Mutations in a minibinder against tRNA pseudouridine synthase A

The target was bacterial tRNA pseudouridine synthase A.

Target sequence: MRTIKLILEYDGTNYAGWQLQPNGLSIQEVVEGALARLLKEPVRLRASGRTDAGVHARGMVAAFDTDRSIPLRAFSDGLNALLPPDIAVRSADEALPGFNPRFAATGKHYRYTIHRGERRSPLVRLQSWHVRGALNLAAMREAARHLTGERDFASFRTAGCAARTTIRRVDAVEISDDGEMLTVDVHGSGFLRNMVRIMVGTLVEVGRGKLTPEHVAQMVVCPGVVPAGPTAPPQGLCLQKVRF

Starting binder sequence: MDLDPDADPEETFRELGEQWRTWKAARNPSEEMLRIIMRAARVMIEWNRDSDDPRIQRRVREFEEILAEMERELRR

Backbone model:
Amino acid sequence: MRTIKLILEYDGTNYAGWQLQPNGLSIQEVVEGALARLLKEPVRLRASGRTDAGVHARGMVAAFDTDRSIPLRAFSDGLNALLPPDIAVRSADEALPGFNPRFAATGKHYRYTIHRGERRSPLVRLQSWHVRGALNLAAMREAARHLTGERDFASFRTAGCAARTTIRRVDAVEISDDGEMLTVDVHGSGFLRNMVRIMVGTLVEVGRGKLTPEHVAQMVVCPGVVPAGPTAPPQGLCLQKVRF
Amino acid sequence: MDLDPDADPEETFRELGEQWRTWKAARNPSEEMLRIIMRAARVMIEWNRDSDDPRIQRRVREFEEILAEMERELRR
Repeated sequence: MRTIKLILEYDGTNYAGWQLQPNGLSIQEVVEGALARLLKEPVRLRASGRTDAGVHARGMVAAFDTDRSIPLRAFSDGLNALLPPDIAVRSADEALPGFNPRFAATGKHYRYTIHRGERRSPLVRLQSWHVRGALNLAAMREAARHLTGERDFASFRTAGCAARTTIRRVDAVEISDDGEMLTVDVHGSGFLRNMVRIMVGTLVEVGRGKLTPEHVAQMVVCPGVVPAGPTAPPQGLCLQKVRF
Repeated sequence: MDLDPDADPEETFRELGEQWRTWKAARNPSEEMLRIIMRAARVMIEWNRDSDDPRIQRRVREFEEILAEMERELRR
């Protein structure tokens, strides 16, 4: 028995998220279907986590077991020949037998992309959030410093989140600007549902002057007392990498 | 570890049990894999210790015993 680890890239636009579900087409369903065609038997993927509907990934990690002795190239080039153009295997490798990326992961890197142009841009519409108007980047960076550390992030979860603990470690929140595109890179151990998108939505409200950096500090110090900003739209978010 | 806190805890416990059984059945079981499974088991026990659901309560007790067995295996 072999365990194969896949690194997957996908444009999430037309999918109901990573997770197999009855109410829409998921990335998991498509990849499992392609694997089943390749291997001529059903395959169950184990993933490093989930991405919500419309969220992208450059580095989603999934693993499966097989008794077939076919070359690793079959699980990259071969699988890519069966996958639709918005989903691709970046690499396939042998892993320790029974490797499960959900249990093995120690951290994740998400990038959120904001397009700051005066006018919307069709070419970046599927991978960014168009935010018009001036953004005070210094205020956003000041606010972002309050989000690092091992903190109670209860203020940064979606209603209906069933998490038993809201303590998470955020290692970095980095804001980069090239004039028209702004990226927010968040590194951490793991995230509550919609946590990164709520962080970004809140930071944008700080950039607009509607919230202060002190408001963000209060969200962390007094969890559940002060409101978060709106949840940023999914198309700006991309899972870059999972660490092991 | 990136466990889904919105997932049914029973499903995660079942999956961990399969990982443990696979590890025990391996001809040359990896210490690294055992440490990964143990870490996940500890989190699941902690997250679910105060559950009101009798089925989850049973899983927590089951995995407290399994974790002790895992610790003995690590010392071998």

All structures and binding effects described here were predicted by computation, and none was measured.

The binder mutation Ala40→Ile, in helix 2, left predicted binding about the same. Both side chains lay against the aromatic ring of target Phe103, which suggested that the site had room for a larger hydrophobic group but gained little from it. The starting design remained the baseline.

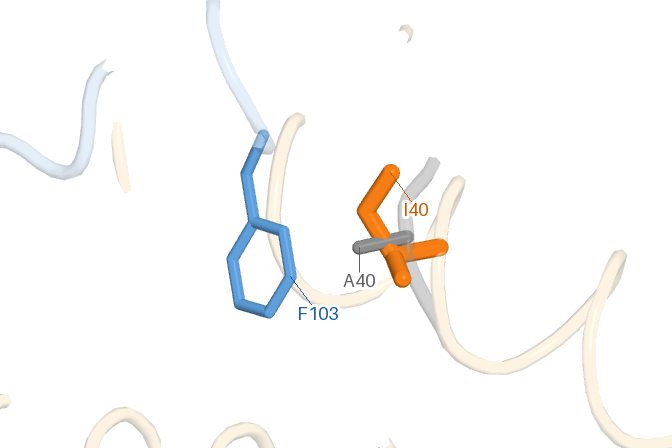
Ala40→Ile beside target Phe103, with the old side chain in gray, the new one in orange and the target in blue. Throughout, dashed lines are the polar contacts of just the one model drawn; the text counts only contacts that most of the models share.

With Glu10→Leu, Gln19→Met and Thr22→Ile in helix 1 and Val43→Ile in helix 2, predicted binding was stronger. Thr22 had only grazed target Met1, whereas Ile22 rested against target Met1, Pro97 and Gly98, a largely nonpolar patch suited to a hydrocarbon side chain. Met19 gave up the glutamine's hydrogen bond to the target Gly98 backbone but stayed against target Asn100 and Phe103. Positions 10 and 43 made no lasting contact, and binder Ser30 newly met target Leu96. Better packing at position 22 was a plausible cause, although this variant did not isolate it. All four mutations entered the baseline.

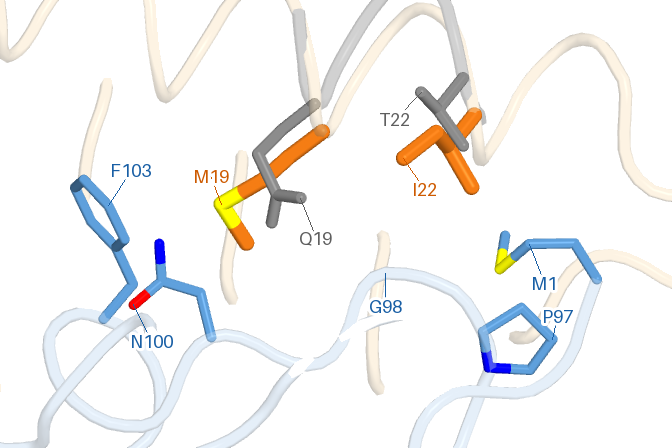
Gln19→Met and Thr22→Ile with target Met1, Pro97, Gly98, Asn100 and Phe103.

Combining Asp4→Tyr, Leu16→Val, Ala40→Leu and Glu46→Asp had a neutral predicted effect, and the baseline was kept. Positions 16 and 40 still bordered target Phe103, Tyr4 only brushed target Arg102, and position 46 stayed off the interface. The binder shifted, gaining a hydrogen bond from Thr12 to target Arg102 and contacts with target Asp65 and Pro97, while its N-terminus lost backbone hydrogen bonds to target Ala105 and Arg102. These changes may have offset each other.

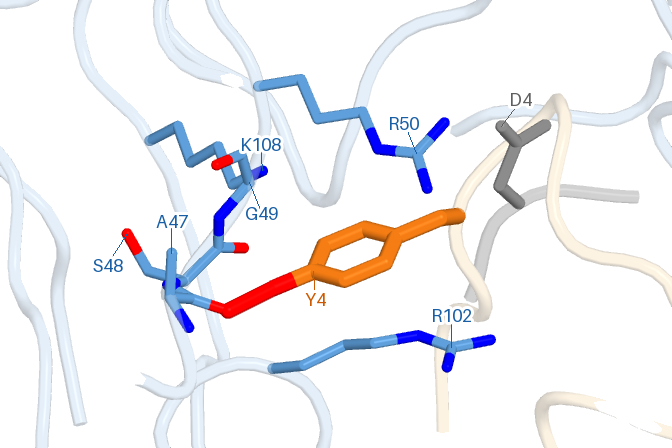
Asp4→Tyr with target Arg50, Arg102 and Lys108.

A variant carrying Glu15→Arg, Ser30→Ala, Glu32→Asp and Asp50→Ala was predicted to bind far worse and was discarded. It gave no reliable bound structure. In the baseline, Glu15 of helix 1 formed a salt bridge with target Arg102 and touched target Phe103, so the charge reversal probably replaced attraction with repulsion. The changes at positions 30 and 32, beside target Leu96, could also have contributed.

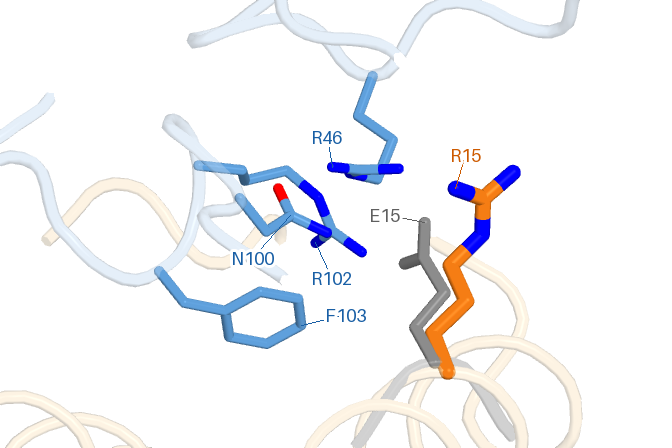
Glu15→Arg superimposed on the baseline pose, with target Arg46, Asn100, Arg102 and Phe103.

Glu46→Gln alone made no appreciable difference to predicted affinity and was not retained. Neither residue at this helix 2 position engaged the target steadily, so the charge appeared dispensable.

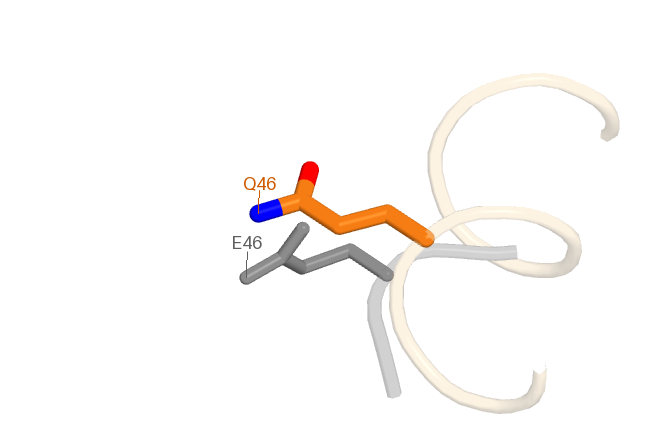
Glu46→Gln, with no target residue near enough to draw.

On introducing Ile22→Lys, predicted affinity decreased sharply, and isoleucine was kept. The binder could no longer be placed on the target with confidence. A charged amine is costly to shield from water, which likely made lysine a poor partner for target Met1, Pro97 and Gly98.

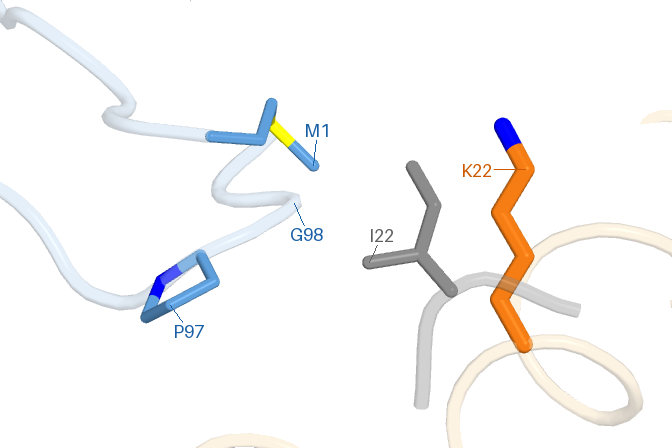
Ile22→Lys with target Met1, Pro97 and Gly98.

Together, Met19→Glu, Ile22→Thr and Ile37→Val were expected to reduce affinity greatly and were dropped. No dependable complex emerged. Met19 had covered target Asn100 and Phe103, and Ile22 the patch around target Pro97, so making both more polar may have undone the packing of helix 1. Ile37 had no stable target contact to lose.

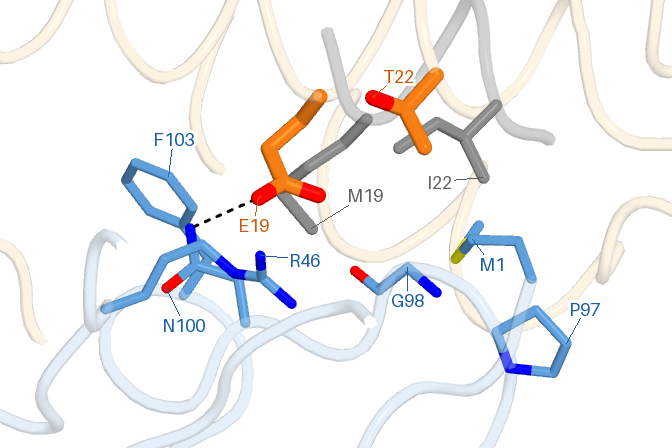
Met19→Glu and Ile22→Thr with target Met1, Pro97, Gly98, Asn100 and Phe103.

The predicted effect of Glu15→Lys, Met19→Arg and Glu32→Thr was strongly negative, leaving the baseline in place. The binding mode became uncertain. This variant removed the acidic partner of target Arg102 and added positive charges to the helix facing target Arg102 and Phe103. Repulsion was a reasonable explanation, though the share of each mutation was unknown.

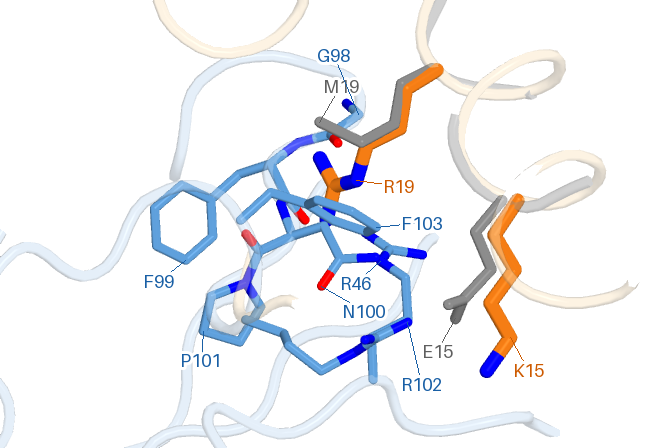
Glu15→Lys and Met19→Arg overlaid on the baseline pose, with target Arg46, Asn100, Arg102 and Phe103.

For Thr12→Gln, Met19→His and Glu46→Trp, predicted binding was much weaker, and the set was rejected. The new contacts could not be modelled reliably. Thr12 and Met19 had both leaned on target Phe103, where a longer amide or a rigid, polar ring might fit poorly. Glu46 had lain outside the interface.

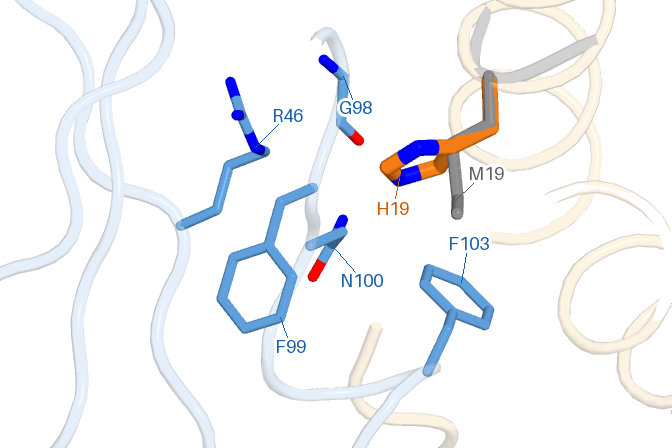
Met19→His placed on the baseline pose, with target Gly98, Asn100 and Phe103.

Asp2→Leu, Ile22→Lys, Glu32→Ala and Glu46→Gln produced a large decrease in predicted affinity and were not carried forward. No trustworthy pose was found. Asp2, in the N-terminal loop, had formed a salt bridge with target Lys108 that leucine could not make. However, Lys22 had caused a similar decline alone, so the cost of losing that bridge could not be judged.

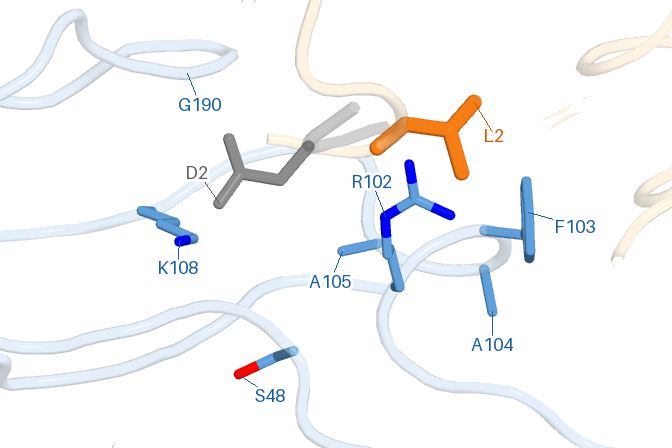
Asp2→Leu with target Arg102, Phe103, Ala105 and Lys108.

The variant with Met1→His, Lys24→Arg and Asp52→Pro was predicted to bind better and became the baseline. Binder His1 kept the backbone hydrogen bond to target Ala105 but lost the methionine's contact with target Phe103. Position 24 in helix 1 and loop position 52 had no persistent target contact before or after. Proline may have stiffened its loop, but the contacts did not explain the gain.

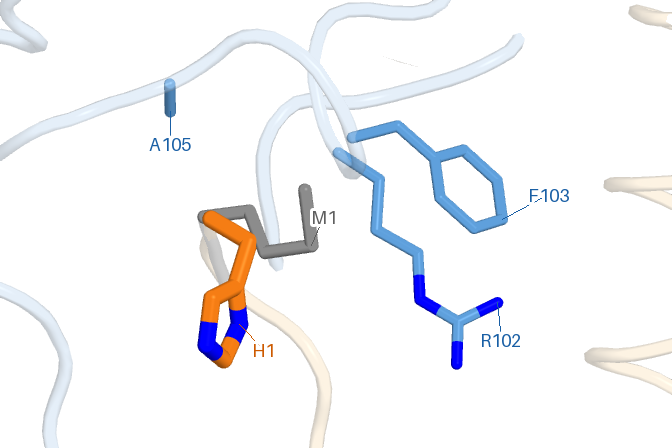
Binder Met1→His with target Arg102, Phe103 and Ala105.

After Glu64→Gln, predicted binding was essentially unchanged, as was the baseline. This helix 3 position had no regular partner on the target as either an acid or an amide.

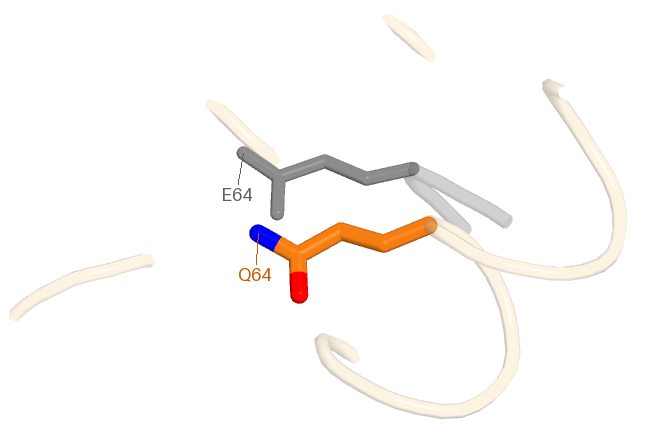
Glu64→Gln, with no target residue within drawing range.

Asn28→Asp, Trp47→Gln and Arg75→Ala were jointly expected to enhance affinity and were adopted. Loop position 28 and helix 3 position 75 stayed off the interface, and Gln47 in helix 2 only skimmed target Arg164, as tryptophan had. The contacts changed instead at the binder's N-terminus. His1 and Asp2 lost their backbone hydrogen bonds to target Ala105 and Arg102, while Asp4 settled against target Arg102. Pro5 came to rest on target Ala163 and formed a backbone hydrogen bond with it. This rearrangement may have accounted for the gain, but could not be traced to one mutation.

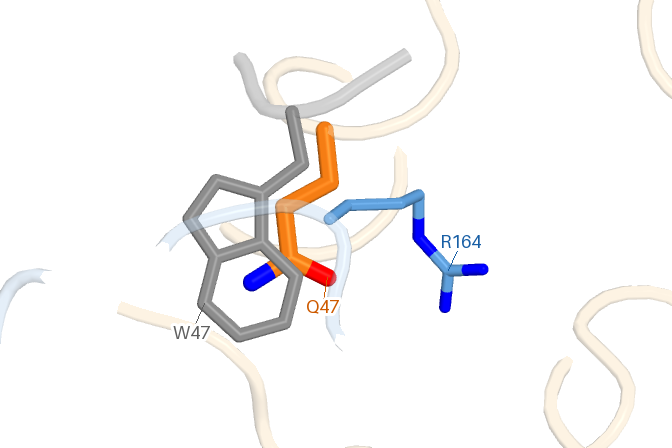
Trp47→Gln with target Arg164.

With Leu10→Glu, Ile22→Lys and Met33→Ile, the binder was predicted to bind worse, so the baseline stood. A bound pose persisted, but Lys22 did not hold the isoleucine's contacts with target Met1, Pro97 and Gly98. Ile33 in helix 2 met target Leu96 and Phe99 as methionine had, and position 10 remained uninvolved. Binder Asp4 and Ser30 also drew away from target Arg102 and Leu96, respectively. Given its earlier effect alone, Lys22 was the likeliest cause.

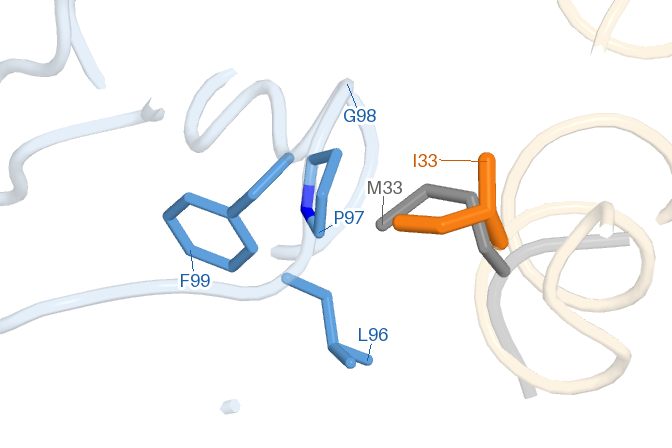
Met33→Ile with target Leu96, Pro97, Gly98 and Phe99.

The single reversion Ile22→Thr had a negative predicted effect and was set aside. Threonine made only glancing contact with target Met1 and Gly98 and no longer reached target Pro97, while binder Glu15 lost a hydrogen bond to target Asn100. This isolated the benefit of isoleucine, consistent with the patch favoring a larger, wholly nonpolar side chain.

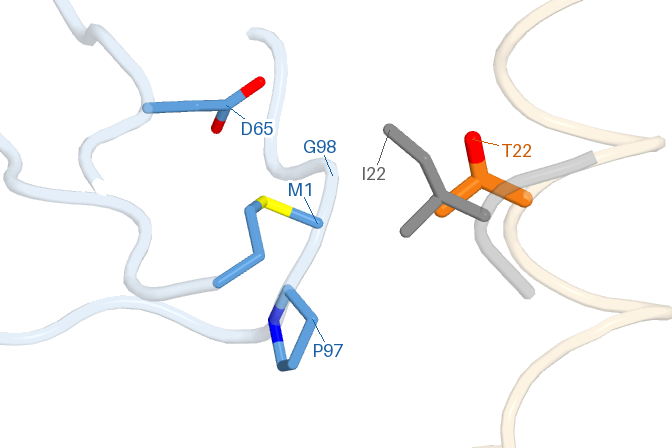
Ile22→Thr with target Met1, Asp65, Pro97 and Gly98.

When His1→Lys, Pro5→Phe, Thr12→Tyr and Met33→Tyr were combined, predicted affinity decreased steeply, and none was kept. The complex had no well-defined arrangement. In the baseline, His1 hydrogen-bonded to target Glu150, Pro5 sat on target Ala163, and Met33 lay against target Leu96 and Phe99. Thr12 hydrogen-bonded to target Arg102 and touched target Phe103. Bulky aromatic rings may have crowded the sites at positions 5, 12 and 33.

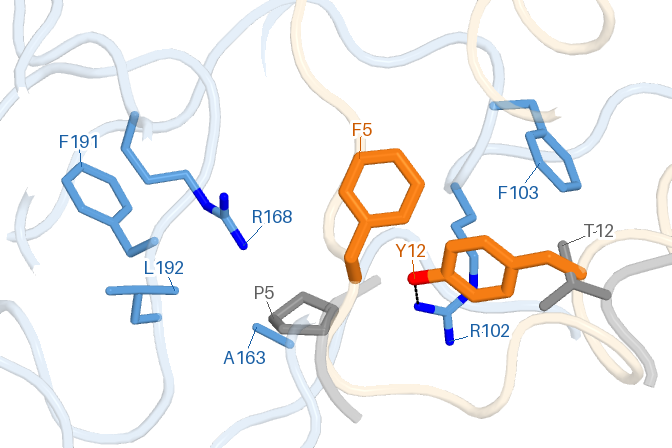
Pro5→Phe and Thr12→Tyr with target Arg102, Phe103, Ala163 and Phe191.

Ile37→Ala, in helix 2, increased predicted affinity and joined the baseline. Neither side chain contacted the target consistently, and binder Met19 lost its contacts with target Asn100 and Phe103. The smaller residue may have let the helices settle differently, but the contacts offered no explanation for the improvement.

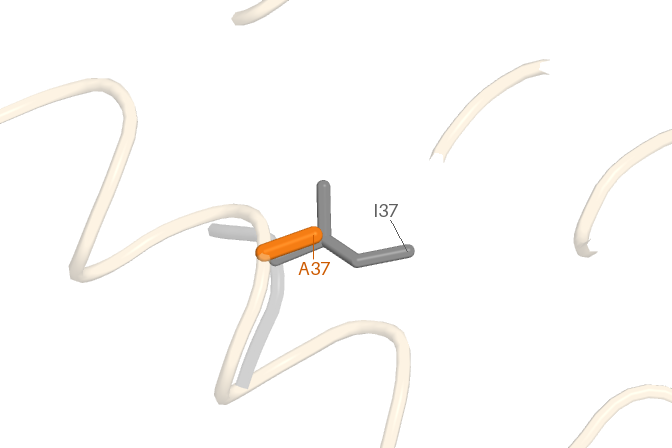
Ile37→Ala, with no target residue close enough to show.

This variant was the best overall and was predicted to bind far better than the starting design. It carried Met1→His, Glu10→Leu, Gln19→Met, Thr22→Ile, Lys24→Arg, Asn28→Asp, Ile37→Ala, Val43→Ile, Trp47→Gln, Asp52→Pro and Arg75→Ala, and its interface was modelled with confidence.

Final binder sequence: HDLDPDADPLETFRELGEMWRIWRAARDPSEEMLRIAMRAARIMIEQNRDSPDPRIQRRVREFEEILAEMERELAR

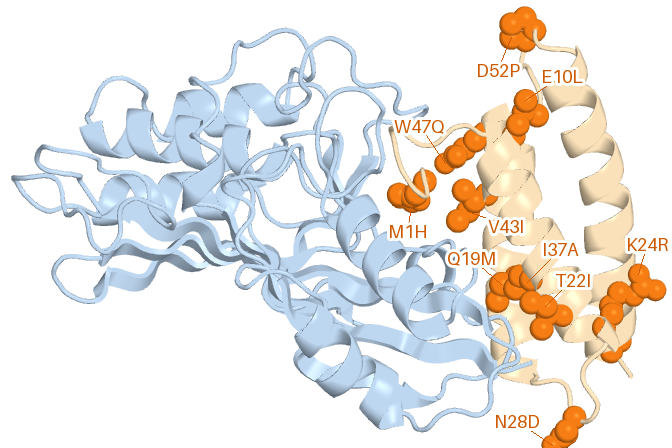
The final complex, with the target in pale blue, the binder in pale orange and side chains that differ from the start as orange spheres.

Overall, the predictions favored a binder that surrounded target Phe103 with nonpolar side chains, here Leu3, Leu16, Ile36 and Ala40, with some latitude in size at positions 16 and 40. Met33 extended this surface over target Leu96 and Phe99. The best-supported preference was for isoleucine at position 22, against target Met1, Pro97 and Gly98. Around this core, acidic residues complemented the target's arginines, Glu15 pairing with target Arg102 and Asp4 with target Arg50. Compact Thr12 hydrogen-bonded to target Arg102, Arg39 bonded to the target Phe103 backbone, and Asp2, Pro5 and Gln47 held the target loop at Ala163 and Arg164. Away from the interface, alanine was favored over isoleucine at position 37.

The predictions disfavored lysine or threonine at position 22. On the less direct evidence of combined mutations, they also argued against a positive charge at position 15, aromatic residues at positions 5, 12 and 33, and a charged residue or histidine at position 19, although Met19 made no steady target contact in the final model.